User: The target is a DNA binding domain-containing protein of the excisionase family from Sulfobacillus thermosulfidooxidans, or possibly one domain of it. The binder is a nanobody.

Target sequence: MANTTKDYYTVTDVAELLAISPDTVRRLLANGQMPGVKISPRIWRIPVAAFQTWLTDRGNQEGKAL

Starting nanobody: DVQLQESGGGSVQAGGSLTLSCTASGLTYSLDRMGWYRQAPGKERELIATILSNGFIRYKDSVQGRFIITRDNTGDNTKSTVTLQMNRLKPEDTAVYYCNTLDLVRRLHTWGQGTRVTVSS

Co-folded model of the target and the binder:
């Protein structure tokens, strides 16, 4: 069975990866501080590539707390 | 099933150093996040440091600059090791330290048994 490449994270995925609450992830998305696409009124998708770039940019700025 | 083996705890005087180690075995693929939590007597368990598979690191503010998390990538995809070098230890660092891993695909958190760290003034 072929592995499926994941193109997007959910809010829950990102919350798990960063060890923060889903509400914090939603706040970062709503404020434009984290890259994401709102595909319906309550559903966000976070492009994996954009997320990895976003993490790299934050790491270059020190390990800043979220 | 992922199995965690923790080591490195013990007692030191304030200003001293300890290194904690955690090896995750039984892996069939890379873990998305590895990290360390601690729980002091009478307090809630708290996140200390995490490292993602891509190398992104986060620290709790109170340990940043004193603690260093590293992750060993081997050619053997059945194991992964994370370490926590703890420097300039303070009595408030006294706690049981727990290794934690995340497998995002399976939504599986695995916890170590805990290793006690005691820092005397």
């Amino acid at each position: 069975m072929a592995n499926t490449t994941k193109d997007y994270y959910t809010v829950t995925d990102v919350a798990e990866l960063l060890a923060i609450s889903p509400d914090t992830v939603r706040r970062l998305l709503a404020n434009g501080q984290m890259p994401g696409v709102k595909i319906s009124p309550r559903i966000w998708r976070i492009p994996v590539a954009a997320f990895q770039t976003w993490l790299t940019d934050r790491g270059n700025q020190e390990g800043k707390a979220l | 099933d992922v199995q965690l083996q923790e080591s490195g705890g013990g007692s030191v005087q304030a200003g001293g150093s300890l290194t904690l180690s955690c090896t995750a075995s039984g892996l069939t693929y890379s873990l998305d996040r590895m990290g360390w939590y601690r729980q002091a007597p009478g307090k809630e368990r708290e996140l200390i440091a995490t490292i993602l598979s891509n190398g992104f690191i986060r620290y709790k503010d109170s340990v940043q600059g004193r603690f260093i998390i590293t992750r060993d990538n081997t050619g053997d995809n059945t194991k992964s090791t994370v370490t926590l070098q703890m420097n300039r230890l303070k009595p408030e660092d006294t706690a049981v330290y727990y290794c934690n891993t995340l497998d995002l695909v399976r939504r599986l958190h695995t916890w170590g048994q805990g290793t006690r760290v005691t820092v005397s003034s």

Where is the site?

Advisor: It covers helical stretches of the target from Thr12 to Leu18 and Phe51 to Thr56, plus loop residues such as Tyr9 and Leu66. Numbering is sequential along each chain, without an antibody scheme. All structures and outcomes here are computed, not measured, and real binding may differ.

User: Each trial alters the best nanobody so far, the parent sequence. What does arginine 58 to valine do?

Advisor: It ranks worse. In CDR2, Arg58 hydrogen-bonds to the backbone of the target's Leu18 and rests against Leu66. Valine is short, has no side-chain donor and keeps neither contact. The binder's Arg107 gains a salt bridge to the target's Glu16, apparently too little to compensate.

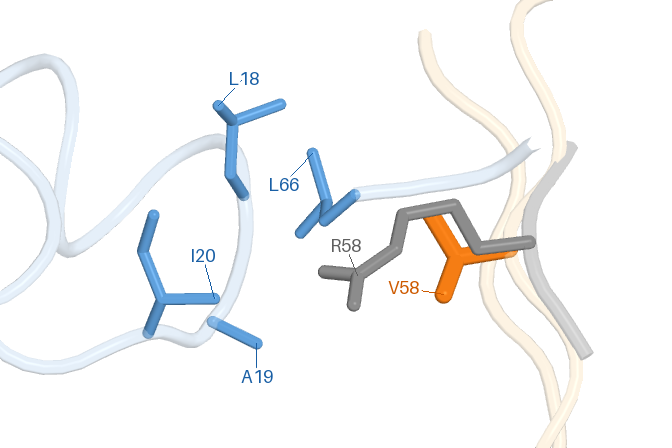
Arginine 58 to valine near the target's Leu18 and Leu66, with the old side chain gray, the new one orange and target residues blue. Only one of the repeated predictions is pictured each time, with dashes for its possible hydrogen bonds; the description keeps to bonds found in a majority of the models.

User: What about phenylalanine 56 to leucine?

Advisor: The calculation strongly disfavors it. Phe56, also in CDR2, lies against the target's Leu55, and with leucine there is no reliable placement of the nanobody. Being hydrophobic seems insufficient here.

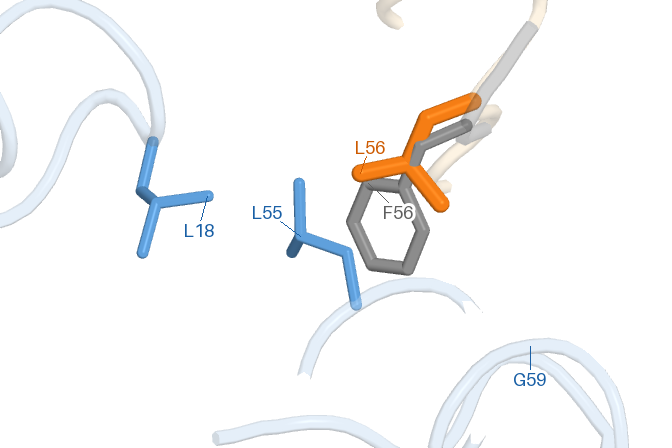
Phenylalanine 56 to leucine, overlaid on the parent's pose, with the target's Leu18 and Leu55.

User: And phenylalanine 56 to arginine?

Advisor: This ranks far worse than the parent sequence. A flexible, charged side chain is probably a poor partner for the target's Leu55, though the predicted complex is too uncertain to show its contacts.

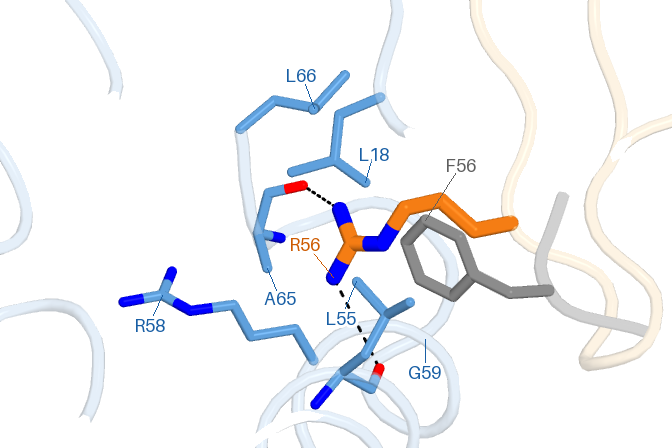
Phenylalanine 56 to arginine, with the target's Leu18, Leu55 and Leu66.

User: How does isoleucine 57 to threonine fare?

Advisor: It is predicted to be helpful and joins the parent sequence. Neither side chain at this CDR2 position has a lasting target contact, but the nanobody shifts. Its Arg33 now meets the target's Leu17, its framework Leu47 meets Leu66, and its Arg58 hydrogen-bonds to the backbone of Ala65. Meanwhile the binder's Asn54 loses its hydrogen bond to Gln52. The benefit looks indirect, and the contacts don't reveal what causes the shift.

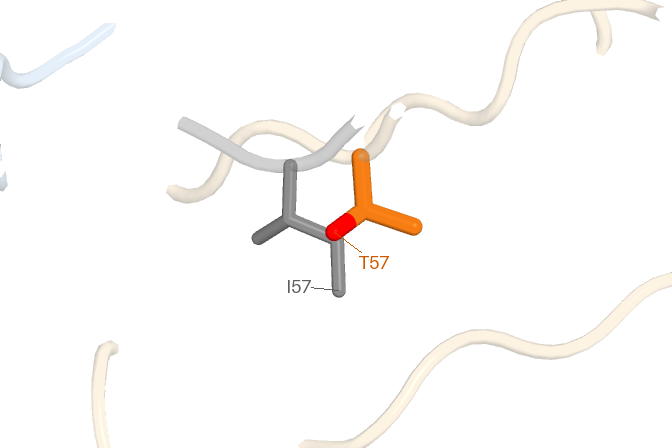
Isoleucine 57 to threonine, with no target residue near enough to draw.

User: What happens with leucine 102 to aspartate?

Advisor: It is predicted to weaken binding greatly. Leu102, in CDR3, sits against the target's Glu16, and the variant has no dependable pose. Aspartate would remove nonpolar surface and bring a negative charge beside another, a plausible cause.

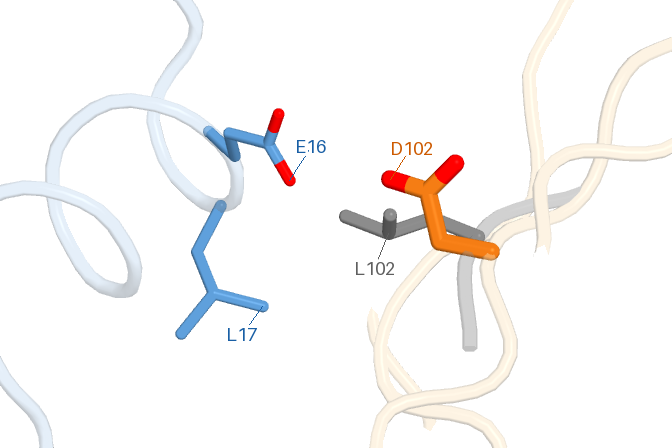
Leucine 102 to aspartate, overlaid on the parent's pose, with the target's Glu16 and Leu17.

User: What does phenylalanine 56 to glutamine give?

Advisor: A far worse ranking, with no clear binding arrangement. Glutamine is uncharged, but its polar amide presumably cannot replace the ring's contact with the target's Leu55.

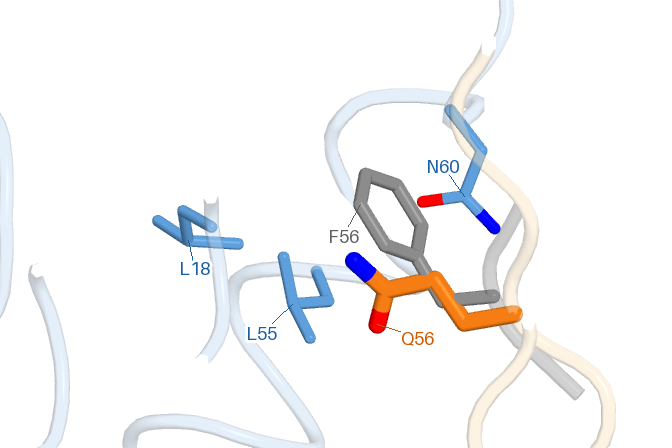
Phenylalanine 56 to glutamine, overlaid on the parent's pose, with the target's Leu18 and Leu55.

User: And arginine 106 to proline?

Advisor: The substitution is predicted to be very harmful. Arg106 has no persistent target contact, yet the complex becomes uncertain, so lost side-chain contacts don't explain it. Proline restricts the backbone and may distort CDR3, where the neighboring Leu104 and Arg107 do engage the target.

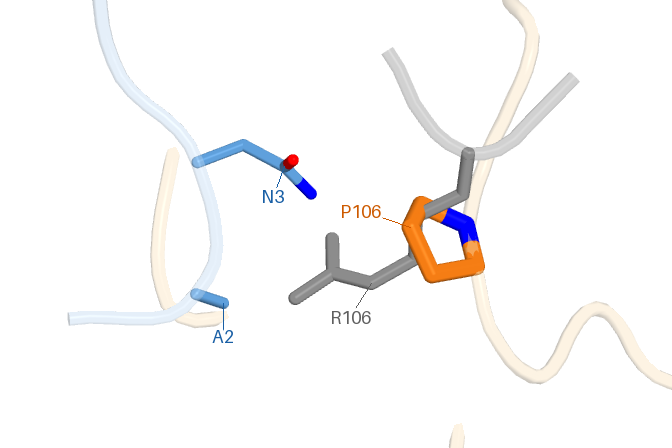
Arginine 106 to proline, overlaid on the parent's pose, with the target's Ala2 and Asn3.

User: How about leucine 102 to isoleucine?

Advisor: The calculation favors it, and Ile102 is carried forward alongside Thr57. Isoleucine keeps the contact with the target's Glu16, and the binder's His109 now presses against that glutamate too. Branching nearer the backbone may improve the local fit while keeping the position nonpolar, unlike aspartate.

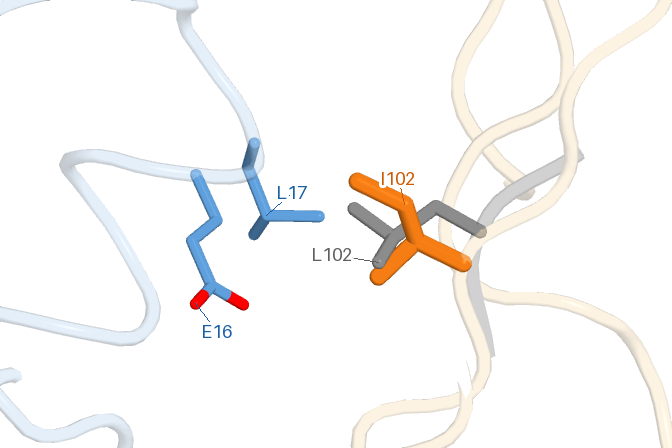
Leucine 102 to isoleucine, with the target's Glu16 and Leu17.

User: What comes of asparagine 54 to phenylalanine?

Advisor: It is predicted to strengthen binding, so Phe54 enters the parent sequence. In CDR2, Asn54 only grazes the target's Gln52 and Leu55, whereas the ring settles against both and reaches Phe51. Covering this largely hydrophobic patch probably explains the gain. Elsewhere, the binder's Tyr29 loses its contact with the target's Thr4, and its Arg107 is no longer near the like-charged Lys6.

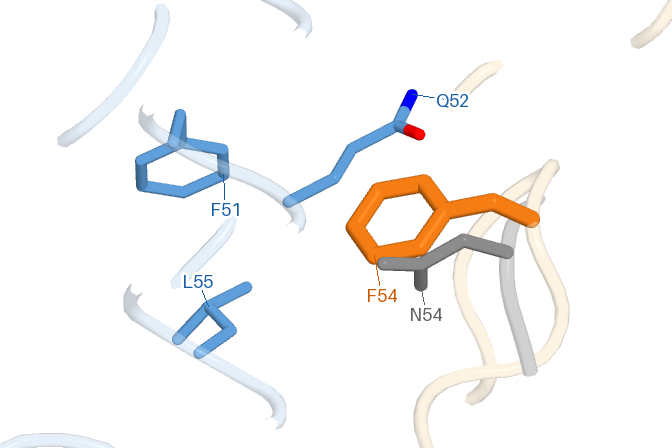
Asparagine 54 to phenylalanine, with the target's Phe51, Gln52 and Leu55.

User: What is the effect of leucine 52 to threonine?

Advisor: The variant ranks much worse. Leu52 in CDR2 rests on the target's Leu17, which the shorter, more polar threonine hardly reaches. The pose changes, bringing the binder's Phe56 onto the target's Leu18 and giving Arg58 a hydrogen bond to the backbone of Ala19. However, the binder's Leu47, Arg58 and Tyr59 lose their holds on the target's Ala65 and Leu66. Leucine's reach may help seat the whole loop.

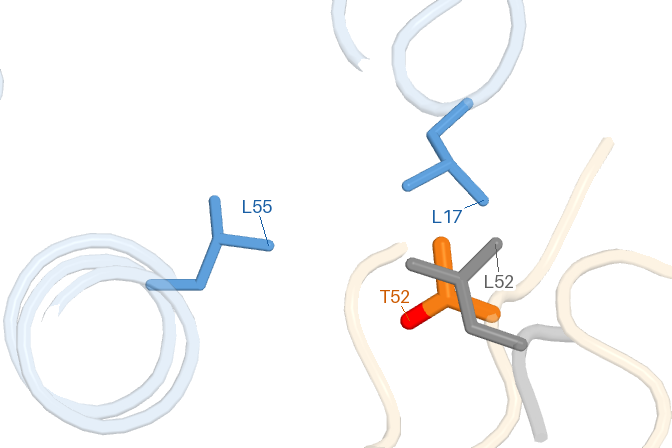
Leucine 52 to threonine, with the target's Leu17 and Leu55.

User: And tyrosine 29 to serine?

Advisor: It is predicted to be harmless but no improvement, and the parent sequence stands. Tyr29 in CDR1 only brushes the target's Ala2, and serine makes no regular contact, so little seems to be lost.

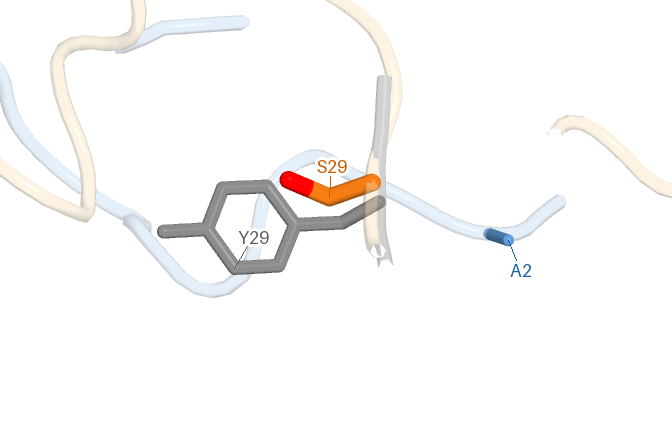
Tyrosine 29 to serine, with the target's Ala2.

User: How does phenylalanine 56 to methionine do?

Advisor: It is heavily disfavored by the calculation. In this parent sequence, Phe56 lies against both Leu55 and Thr56 of the target. Methionine is nonpolar but flexible and may fit that surface poorly, although no trustworthy pose emerges to check this.

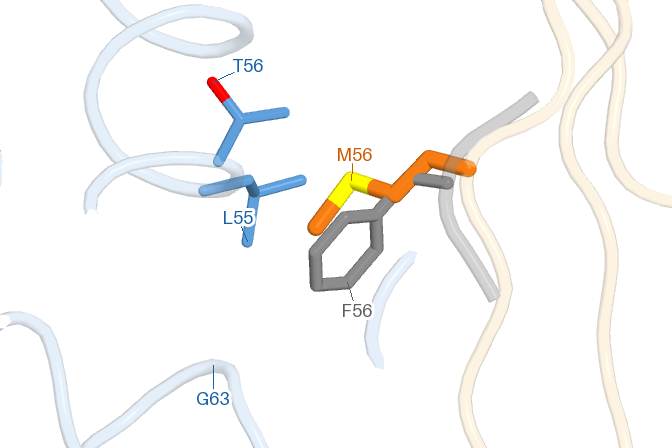
Phenylalanine 56 to methionine, overlaid on the parent's pose, with the target's Leu55 and Thr56.

User: What about arginine 107 to alanine?

Advisor: Binding is predicted to weaken sharply. Arg107 in CDR3 forms salt bridges with the target's Asp13 and Glu16. Alanine has neither the charge nor the length for that, and the nanobody can no longer be placed reliably. This suggests that the charge pairing anchors the loop.

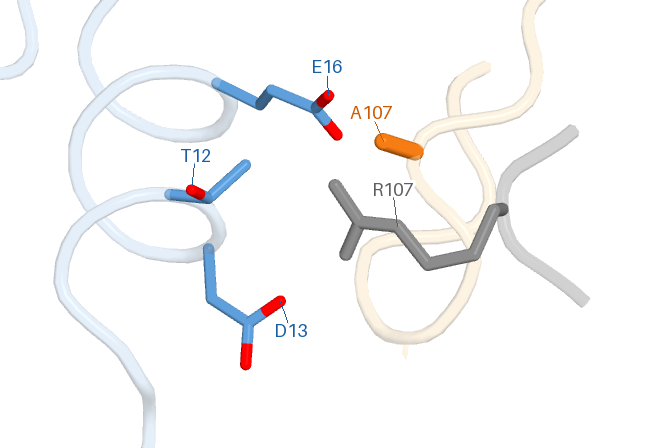
Arginine 107 to alanine, overlaid on the parent's pose, with the target's Asp13 and Glu16.

User: What does leucine 52 to valine do?

Advisor: It ranks far worse. Valine still meets the target's Leu17, so the contacts alone don't account for the drop. Both valine and threonine are shorter than leucine and branch nearer the backbone, which points to a need for leucine's length or shape.

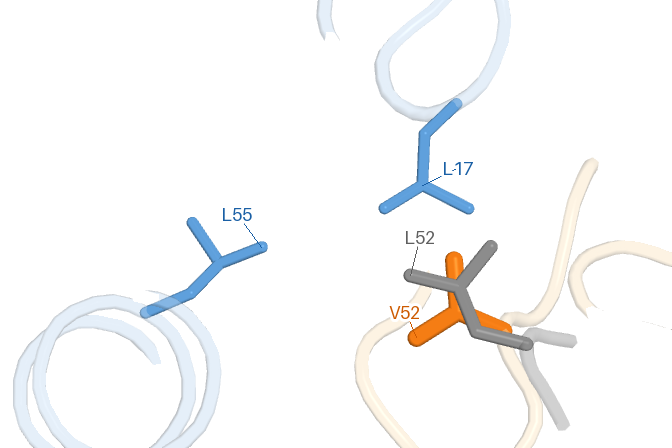
Leucine 52 to valine, with the target's Leu17 and Leu55.

User: And leucine 104 to lysine?

Advisor: This is predicted to be highly harmful. Leu104 in CDR3 nestles among the target's Tyr9, Asp13 and Leu17. Lysine leaves them and merely skims the target's Lys6, another positive residue. The binder's Asp32 gains a hydrogen bond to Tyr9, but its Arg107 loses the salt bridge to Glu16. Despite the nearby aspartate, this spot appears to want nonpolar bulk.

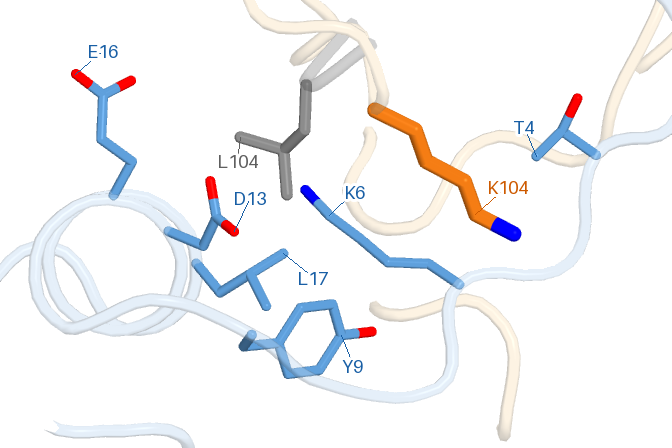
Leucine 104 to lysine, with the target's Lys6, Tyr9, Asp13 and Leu17.

User: How does serine 30 to glycine compare?

Advisor: It ranks about level with the parent sequence and is not kept. Ser30 in CDR1 has no stable target contact, and glycine comes only marginally against the target's Asn3. The hydroxyl seems dispensable.

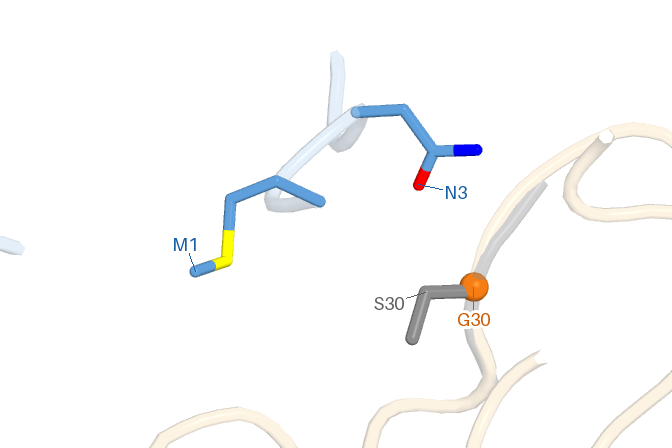
Serine 30 to glycine, with the target's Met1 and Asn3.

User: What happens with phenylalanine 56 to valine?

Advisor: It is predicted to be harmless, with no gain, so Phe56 stays. Valine preserves the contacts with the target's Leu55 and Thr56, so a ring is not essential in this parent sequence. Methionine's poor result in the same setting suggests that shape or rigidity matters. Leucine, arginine and glutamine come from trials without Phe54, making those comparisons less direct.

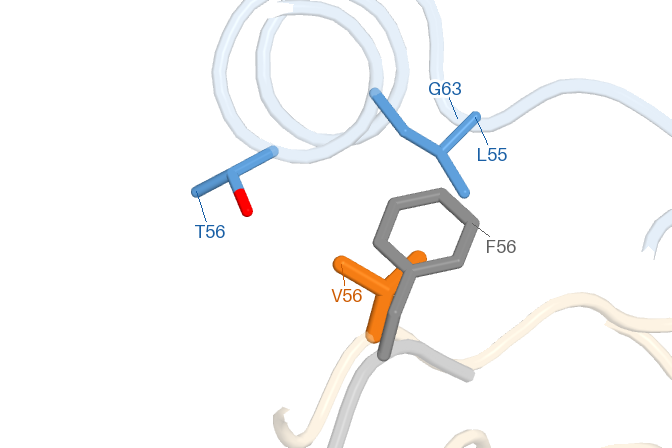
Phenylalanine 56 to valine, with the target's Leu55 and Thr56.

User: And tyrosine 29 to threonine?

Advisor: The ranking is essentially unchanged, as is the parent sequence. Like serine, threonine gives up the faint contact with the target's Ala2 at no evident cost.

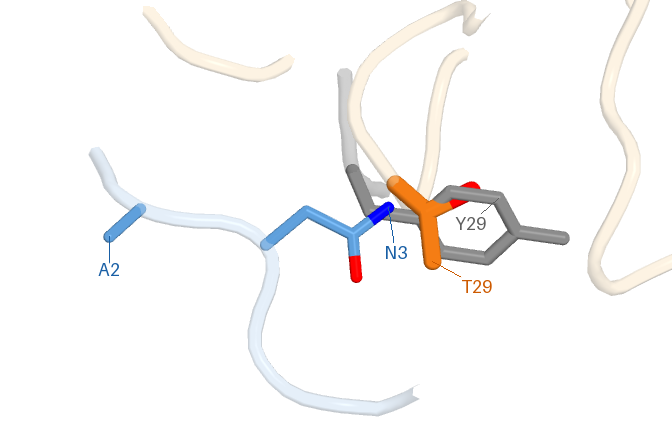
Tyrosine 29 to threonine, with the target's Ala2 and Asn3.

User: Which design is best overall?

Advisor: The one combining isoleucine 57 to threonine, leucine 102 to isoleucine and asparagine 54 to phenylalanine. It ranks far better than the starting nanobody, and its interface is predicted with moderate confidence.

Final nanobody: DVQLQESGGGSVQAGGSLTLSCTASGLTYSLDRMGWYRQAPGKERELIATILSFGFTRYKDSVQGRFIITRDNTGDNTKSTVTLQMNRLKPEDTAVYYCNTIDLVRRLHTWGQGTRVTVSS

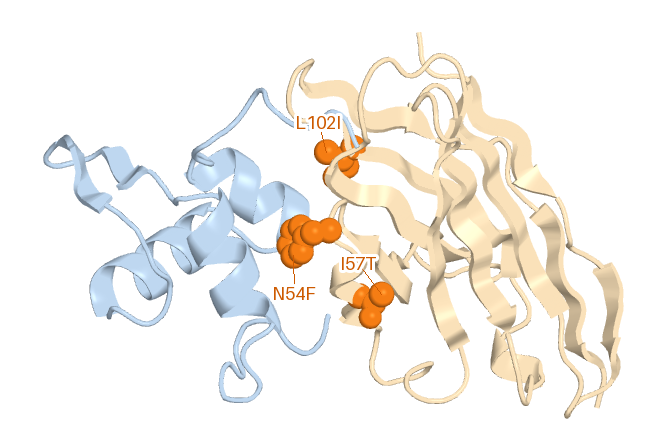
The whole final complex, with the target pale blue, the binder pale orange and side chains that differ from the start as orange spheres.

User: What does this target want from a binder?

Advisor: The predictions favor well-fitted nonpolar side chains alongside a few polar anchors. In CDR2, that means leucine at 52 against the target's Leu17, phenylalanine at 54 over Phe51, Gln52 and Leu55, and phenylalanine or valine at 56 against Leu55 and Thr56. Threonine at 57 appears to help indirectly, while arginine at 58 reaches the target's backbone at Leu18 and Ala65.

In CDR3, they favor isoleucine at 102 against the target's Glu16, leucine at 104 among Tyr9, Asp13 and Leu17, and arginine at 107 to pair with Asp13 and Glu16. The binder's Arg33 and His109 also engage Glu16, and its Leu47 and Tyr59 hold Leu66, though no trial tests these positions. Binder positions 29 and 30 tolerate the small residues tried.

The predictions argue against shortening the binder's Leu52, Arg58 or Arg107, and against aspartate at 102, lysine at 104 or proline at 106. At 56 they disfavor polar or long, flexible side chains, and even leucine, so fit appears to matter as much as hydrophobicity.